# Substitutions in a nanobody against a YCII-related domain protein

The surface this nanobody covers is part helix, part strand. The target, a YCII-related domain-containing protein from Ignavibacteria, presents hydrophobic side chains and a glutamate on a helical face, next to a strand carrying an asparagine, a tyrosine and a lysine.

Target sequence: MKYVMLFSLFVTSFMFSQDMSNMREYYFVELLRIPNRPVLDSATVMNIQTAHLNNIDSLYKAGKLVLAGPFGDNKGGGIFILKANSFEDAVKMCESDPAIKNGRLNYKIRPWWTDKTMFTSEKD

Starting nanobody: QVQLVESGGGLVQPGRSLRLSCAASGYTISRYILAWYRQAPGKQRELVASITILGRTNYADSVKGRFTISRDNGKNTVYLQMNSLKPEDTAVYYCNVDTGTYWGQGTQVTVSS

All structures and binding outcomes here are predictions, with no experimental measurements behind them. Numbering is sequential along each chain and follows no antibody scheme. Substitutions are always in the binder, and each mutant is compared with the baseline, the best design so far.

1. Ile33Val + Thr101Ser. Ile33 in CDR1 rests against target Asn106 and Tyr107, and Thr101 in CDR3 hydrogen-bonds to target Lys108. The pair likely disfavors complex formation in the model, so the baseline stays. Ser101 keeps the hydrogen bond, but Val33 only grazes its partners. Target Lys108 gains a salt bridge to binder Asp98 while losing its packing with binder Thr99. Looser packing is a plausible cost, though neither substitution is isolated.

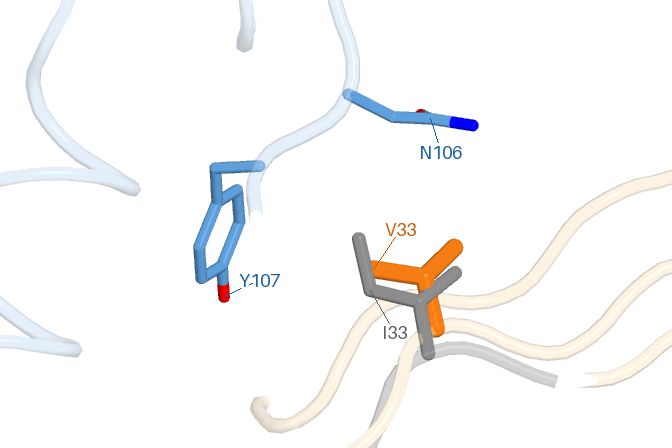
Ile33Val beside target Asn106 and Tyr107, with the old side chain gray, the new one orange and target residues blue. Dashes in these pictures mark polar contacts in a single prediction; some don't hold up in repeat predictions, and the text doesn't count them.

2. Arg31Thr + Thr52Trp + Arg56Lys + Thr101Val. Arg31 lies against target Phe87. In CDR2, Thr52 hydrogen-bonds to target Glu95 and Arg56 forms a salt bridge with it, while Thr101 bonds to target Lys108. Should these be adopted, the target is predicted to be held far more weakly, so they are dropped. The binder cannot be placed reliably. Removing hydrogen-bonding hydroxyls while adding a bulky indole may be too disruptive.

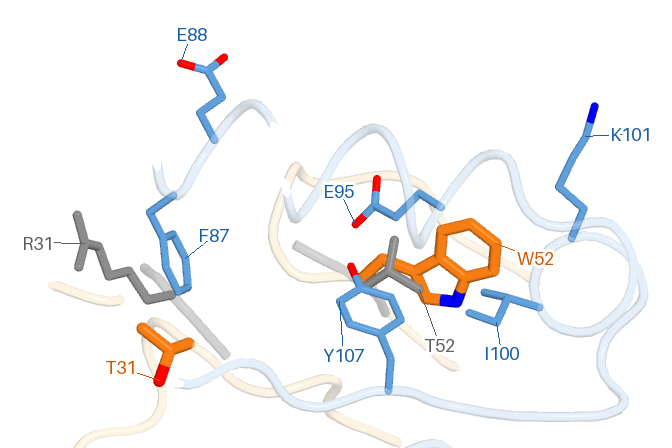
Thr52Trp and Arg31Thr, with target Phe87, Glu88, Glu95 and Ile100.

3. Asp98Tyr + Thr101Tyr. Both original residues contact target Lys108. The predicted consequence is greatly weakened binding, and the baseline stands. No dependable binding geometry emerges, but two aromatic rings could crowd the lysine, which also loses a neighboring negative charge.

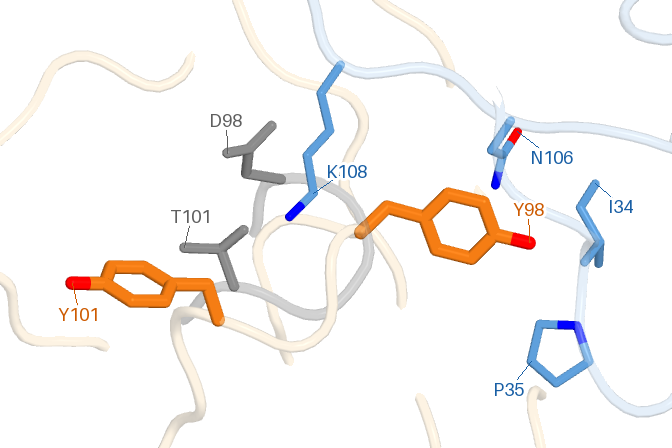
Asp98Tyr and Thr101Tyr laid onto the earlier design's pose, near target Pro35, Asn106 and Lys108.

4. Leu54Gly. Leu54 contacts target Val91, Lys92 and Glu95, and its backbone hydrogen-bonds to that glutamate. This substitution is computed to weaken binding and is not kept. The mutant's placement is uncertain. In this sequence context, the loop may need the leucine's packing or be unable to afford glycine's flexibility.

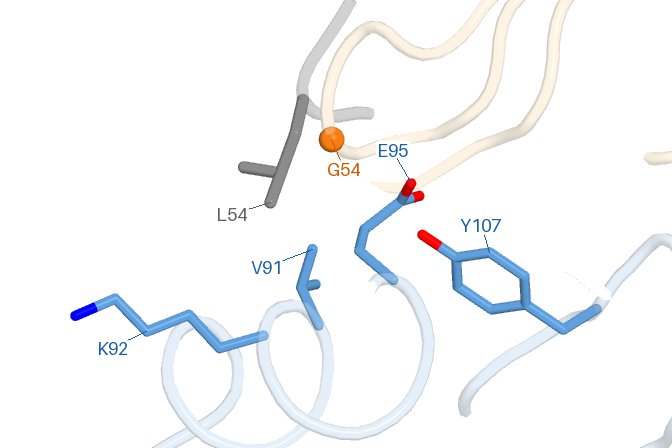
Leu54Gly, with target Val91, Lys92, Glu95 and Tyr107.

5. Thr52Tyr + Thr99His. Thr52 bonds to target Glu95, while Thr99 touches target Leu32 and Lys108 and bonds to the backbone of target Tyr107. Once both are replaced, binding is expected to increase, and this becomes the baseline. Tyr52 lies against target Glu95 and Ile100 and hydrogen-bonds to target Asn106 and the backbones of Ile100 and Leu105. His99 retains contact with target Leu32 and also bonds to Asn106. Longer side chains with polar ends probably reach partners that threonine cannot, though their separate contributions are unknown.

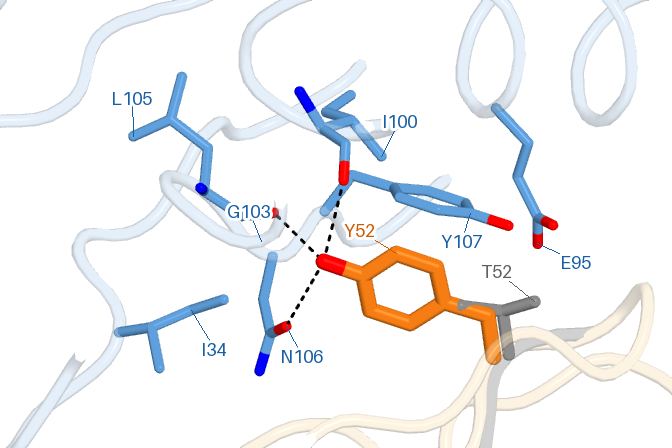
Thr52Tyr among target Glu95, Ile100, Leu105 and Asn106.

6. Arg56Ser. Arg56 now lies along target Lys101 and bonds to its backbone. If this substitution goes ahead, the baseline is predicted to be outperformed, so serine is carried forward. Ser56 makes no persistent target contact, and the contacts alone do not explain the gain. Removing a flexible, positively charged side chain from beside a lysine may help.

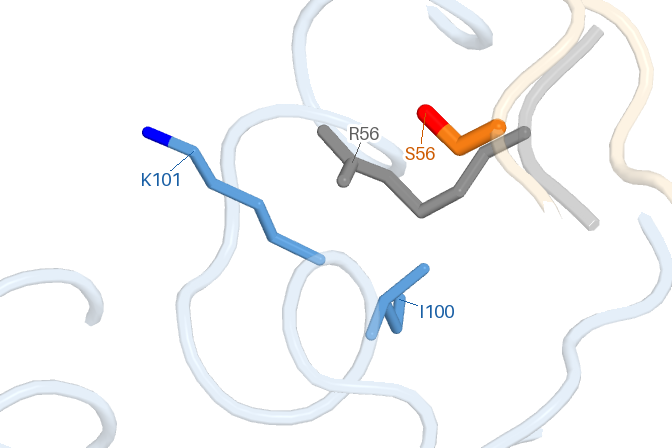
Arg56Ser next to target Ile100 and Lys101.

7. Arg31Met + Leu54Tyr + Tyr59Phe + Asp98Val. Arg31 contacts target Phe87 and pairs with target Glu88, and Leu54 sits against the helix around target Val91. Tyr59 brushes target Pro38, and Asp98 meets target Lys108. The set is predicted to strongly disfavor complex formation and is discarded. No convincing arrangement is found. Losing two charges that complement the target is one possible cause.

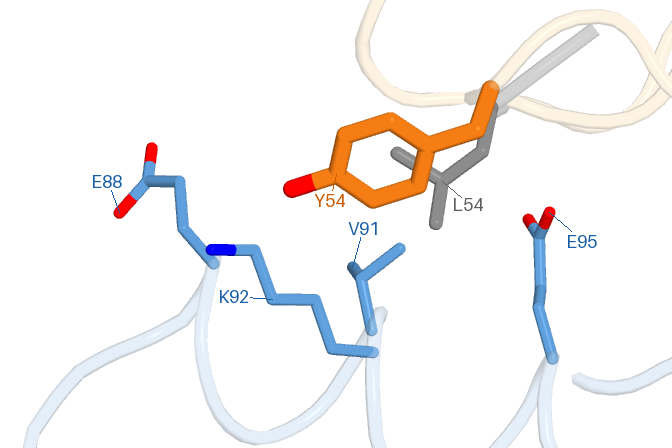
Leu54Tyr laid onto the earlier design's pose, with target Glu88, Val91, Lys92 and Glu95.

8. Gly100Glu. Gly100 in CDR3 has no lasting contact with the target. Should glutamate be adopted, the target is expected to be held more weakly, so the baseline is unchanged. Glu100 does form a salt bridge with target Lys108, which leaves the loss unexplained by contacts. In this setting, the ion pair may not repay the cost of desolvation or of altering the loop.

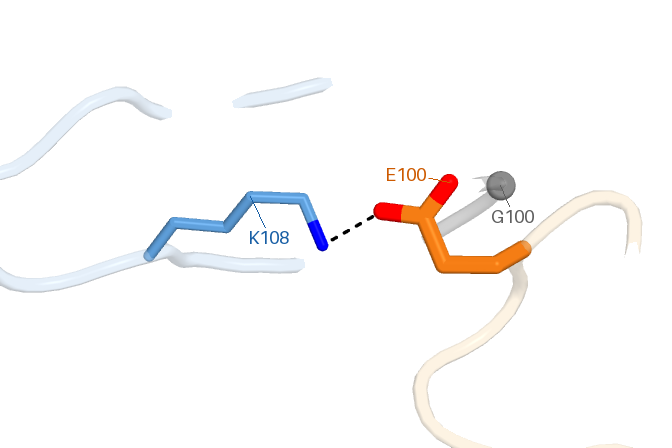
Gly100Glu beside target Lys108.

9. Leu54Gly, now on a baseline carrying Tyr52, Ser56 and His99. Leu54 still touches target Val91, Lys92 and Glu95. The computed consequence is strengthened binding, and Gly54 joins the baseline. The backbone bond to target Glu95 survives. Binder Tyr52 gains packing with target Tyr107 while losing its bond to target Asn106, and binder Ile53 gains contact with target Phe87 and a backbone bond to target Tyr107. Glycine seems to let its neighbors settle closer. The contrast with mutant 4 suggests that this benefit depends on the substitutions adopted since.

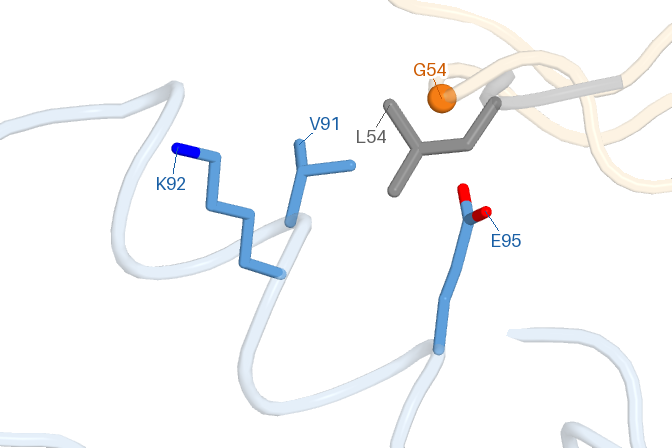
Leu54Gly, with target Val91, Lys92 and Glu95.

10. Tyr52Asn + Ile53Leu + Gly55Arg + His99Thr. Tyr52 bonds to the target backbone, and Ile53 nestles against target Phe87, Val91 and Tyr107. Gly55 skims target Glu95, and His99 bonds to target Asn106. Together these substitutions greatly weaken predicted binding, and none is kept. The complex is too uncertain to read contacts from, but asparagine would lack the tyrosine's reach and packing surface.

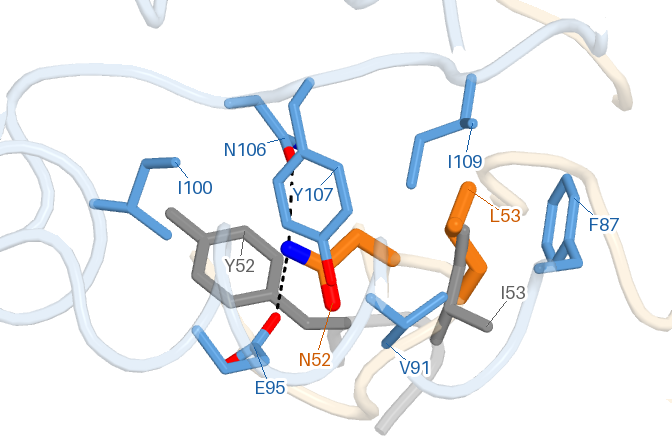
Tyr52Asn and Ile53Leu, with target Phe87, Val91, Glu95, Ile100 and Tyr107.

11. Ile53Arg. Ile53 occupies the hydrophobic patch formed by target Phe87, Val91 and Tyr107. Once arginine is there, binding is expected to fall far below the baseline, so isoleucine stays. The model finds no reliable orientation. This single substitution suggests that the patch poorly accommodates a long, charged side chain.

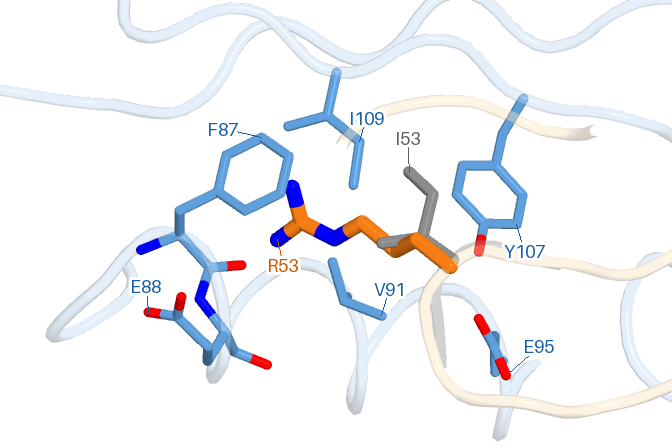
Ile53Arg laid onto the earlier design's pose, among target Phe87, Val91 and Tyr107.

12. Ser56Gly. In the current baseline, Ser56 hydrogen-bonds to target Glu95. If this goes ahead, the baseline is predicted to remain much the better binder, and it is retained. Gly56 makes only glancing contact with the glutamate, and the binder shifts on the target. The hydroxyl probably helps anchor the loop by now, and a third consecutive glycine may leave it too mobile.

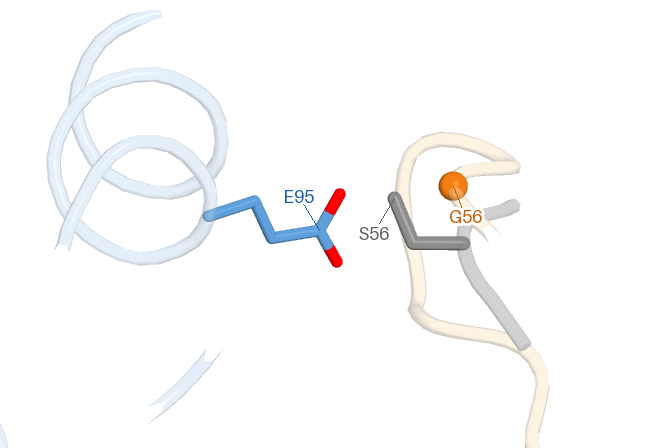
Ser56Gly beside target Glu95.

13. Gly54Leu + His99Thr. Gly54 bonds through its backbone to target Glu95, and His99 contacts target Leu32 and Asn106. Restoring both starting residues is predicted to strongly disfavor complex formation, so the baseline holds. Leu54 regains its helix contacts, and Thr99 trades the bond to target Asn106 for one to the backbone of target Tyr107. However, binder Tyr52 and Ile53 lose the contacts gained in mutant 9. Their fit may matter more than the leucine's own packing, although losing histidine could also contribute.

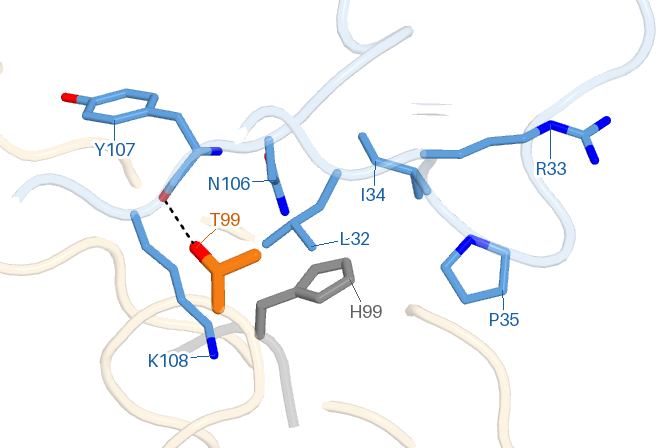
His99Thr, with target Leu32, Asn106, Tyr107 and Lys108.

14. Tyr52Arg + Gly54Tyr + Gly55Asp + Thr101Lys. Tyr52 lies against target Glu95, Ile100 and Tyr107, both glycines adjoin that glutamate, and Thr101 bonds to target Lys108. Should these be adopted, the modelled hold on the target will be far weaker, so they are set aside. No trustworthy placement results. Charge repulsion is a reasonable suspicion, with aspartate introduced near target Glu95 and lysine near target Lys108.

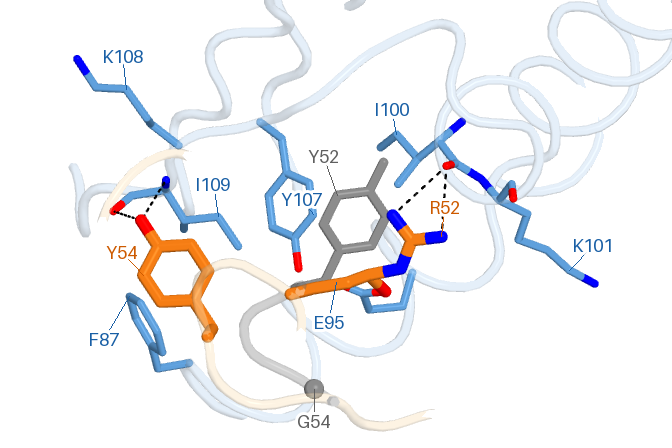
Tyr52Arg and Gly54Tyr, with target Phe87, Glu95, Ile100 and Tyr107.

15. Tyr52Arg + Ile53Leu + Gly55Met + Asp98Leu. The three original CDR2 residues gather around target Glu95, with Tyr52 and Ile53 also touching target Tyr107. Asp98 forms a salt bridge with target Lys108. The expected consequence is severely weakened binding, and the baseline is kept. The binding mode is unresolved, but the set plausibly disrupts both CDR2 packing and the CDR3 charge pair.

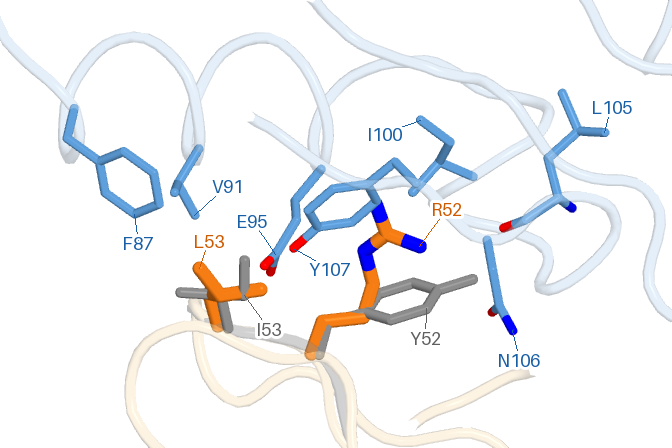
Tyr52Arg and Ile53Leu laid onto the earlier design's pose, near target Phe87, Val91, Glu95 and Tyr107.

16. Tyr32Lys + Leu34Ala + Ser56Thr + Gly100Glu. Ser56 bonds to target Glu95, while Tyr32 and Leu34 in CDR1 and Gly100 make no sustained target contact. This combination strengthens predicted binding and becomes the baseline. Thr56 presses against target Glu95 and bonds to it through both side chain and backbone. Glu100 now meets target Pro35, and Lys32 and Ala34 form no steady contacts. Elsewhere, binder Arg31 pairs with target Glu88, binder Asn58 bonds to the backbone of target Lys101, and binder Tyr52 recovers its bond to target Asn106. The bond from Tyr52 to target Ile100 is lost, as is that from binder Ile53 to target Tyr107. Threonine may steady the loop while preserving the hydroxyl, but no single substitution can be credited, and Gly100Glu alone was unfavorable in mutant 8.

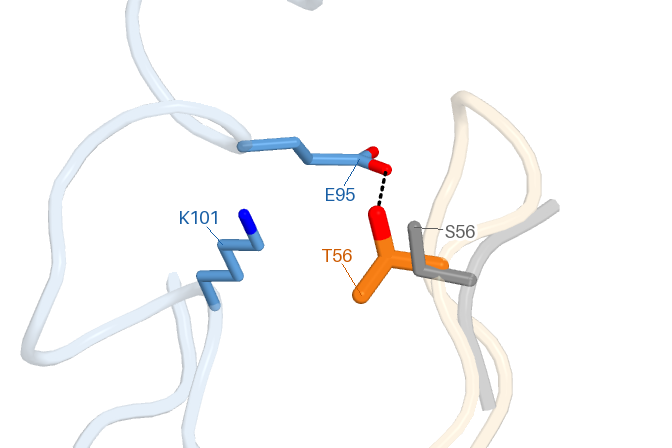
Ser56Thr beside target Glu95 and Lys101.

The best design overall is mutant 16, which differs from the start by Tyr32Lys + Leu34Ala + Thr52Tyr + Leu54Gly + Arg56Thr + Thr99His + Gly100Glu. It is predicted to bind far better than the starting nanobody, with a confidently modelled interface.

Final sequence: QVQLVESGGGLVQPGRSLRLSCAASGYTISRKIAAWYRQAPGKQRELVASIYIGGTTNYADSVKGRFTISRDNGKNTVYLQMNSLKPEDTAVYYCNVDHETYWGQGTQVTVSS

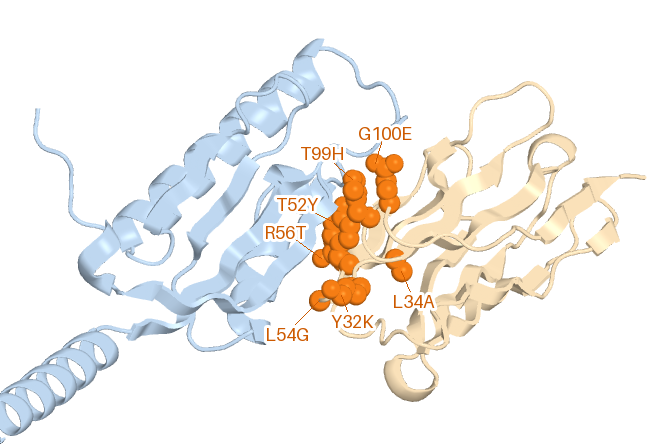
The whole final complex, with the target pale blue, the binder pale orange and side chains that differ from the start as orange spheres.

The predictions favor a binder whose CDR2 wraps around target Glu95, offering backbone hydrogen bonds from positions 53 to 56 and a small hydroxyl-bearing side chain at 56. Tyrosine at 52 combines ring packing with hydrogen bonds toward target Leu105 and Asn106, and isoleucine at 53 covers target Phe87, Val91 and Tyr107. Glycine at 54 is favored only in the later background containing Tyr52, Ser56 and His99.

Around that center, the favored design keeps Arg31 against target Phe87 and Glu88, Ile33 and His99 against target Asn106, and Asp98 and Thr101 as acidic and polar partners for target Lys108. The predictions argue most directly against arginine at 53 and glycine at 56, and they prefer serine to arginine at 56. Combinations that replace Tyr52 or Asp98 also fare poorly, though the blame there is shared. An added salt bridge is no guarantee of better predicted binding, so each substitution is best judged together with its neighbors.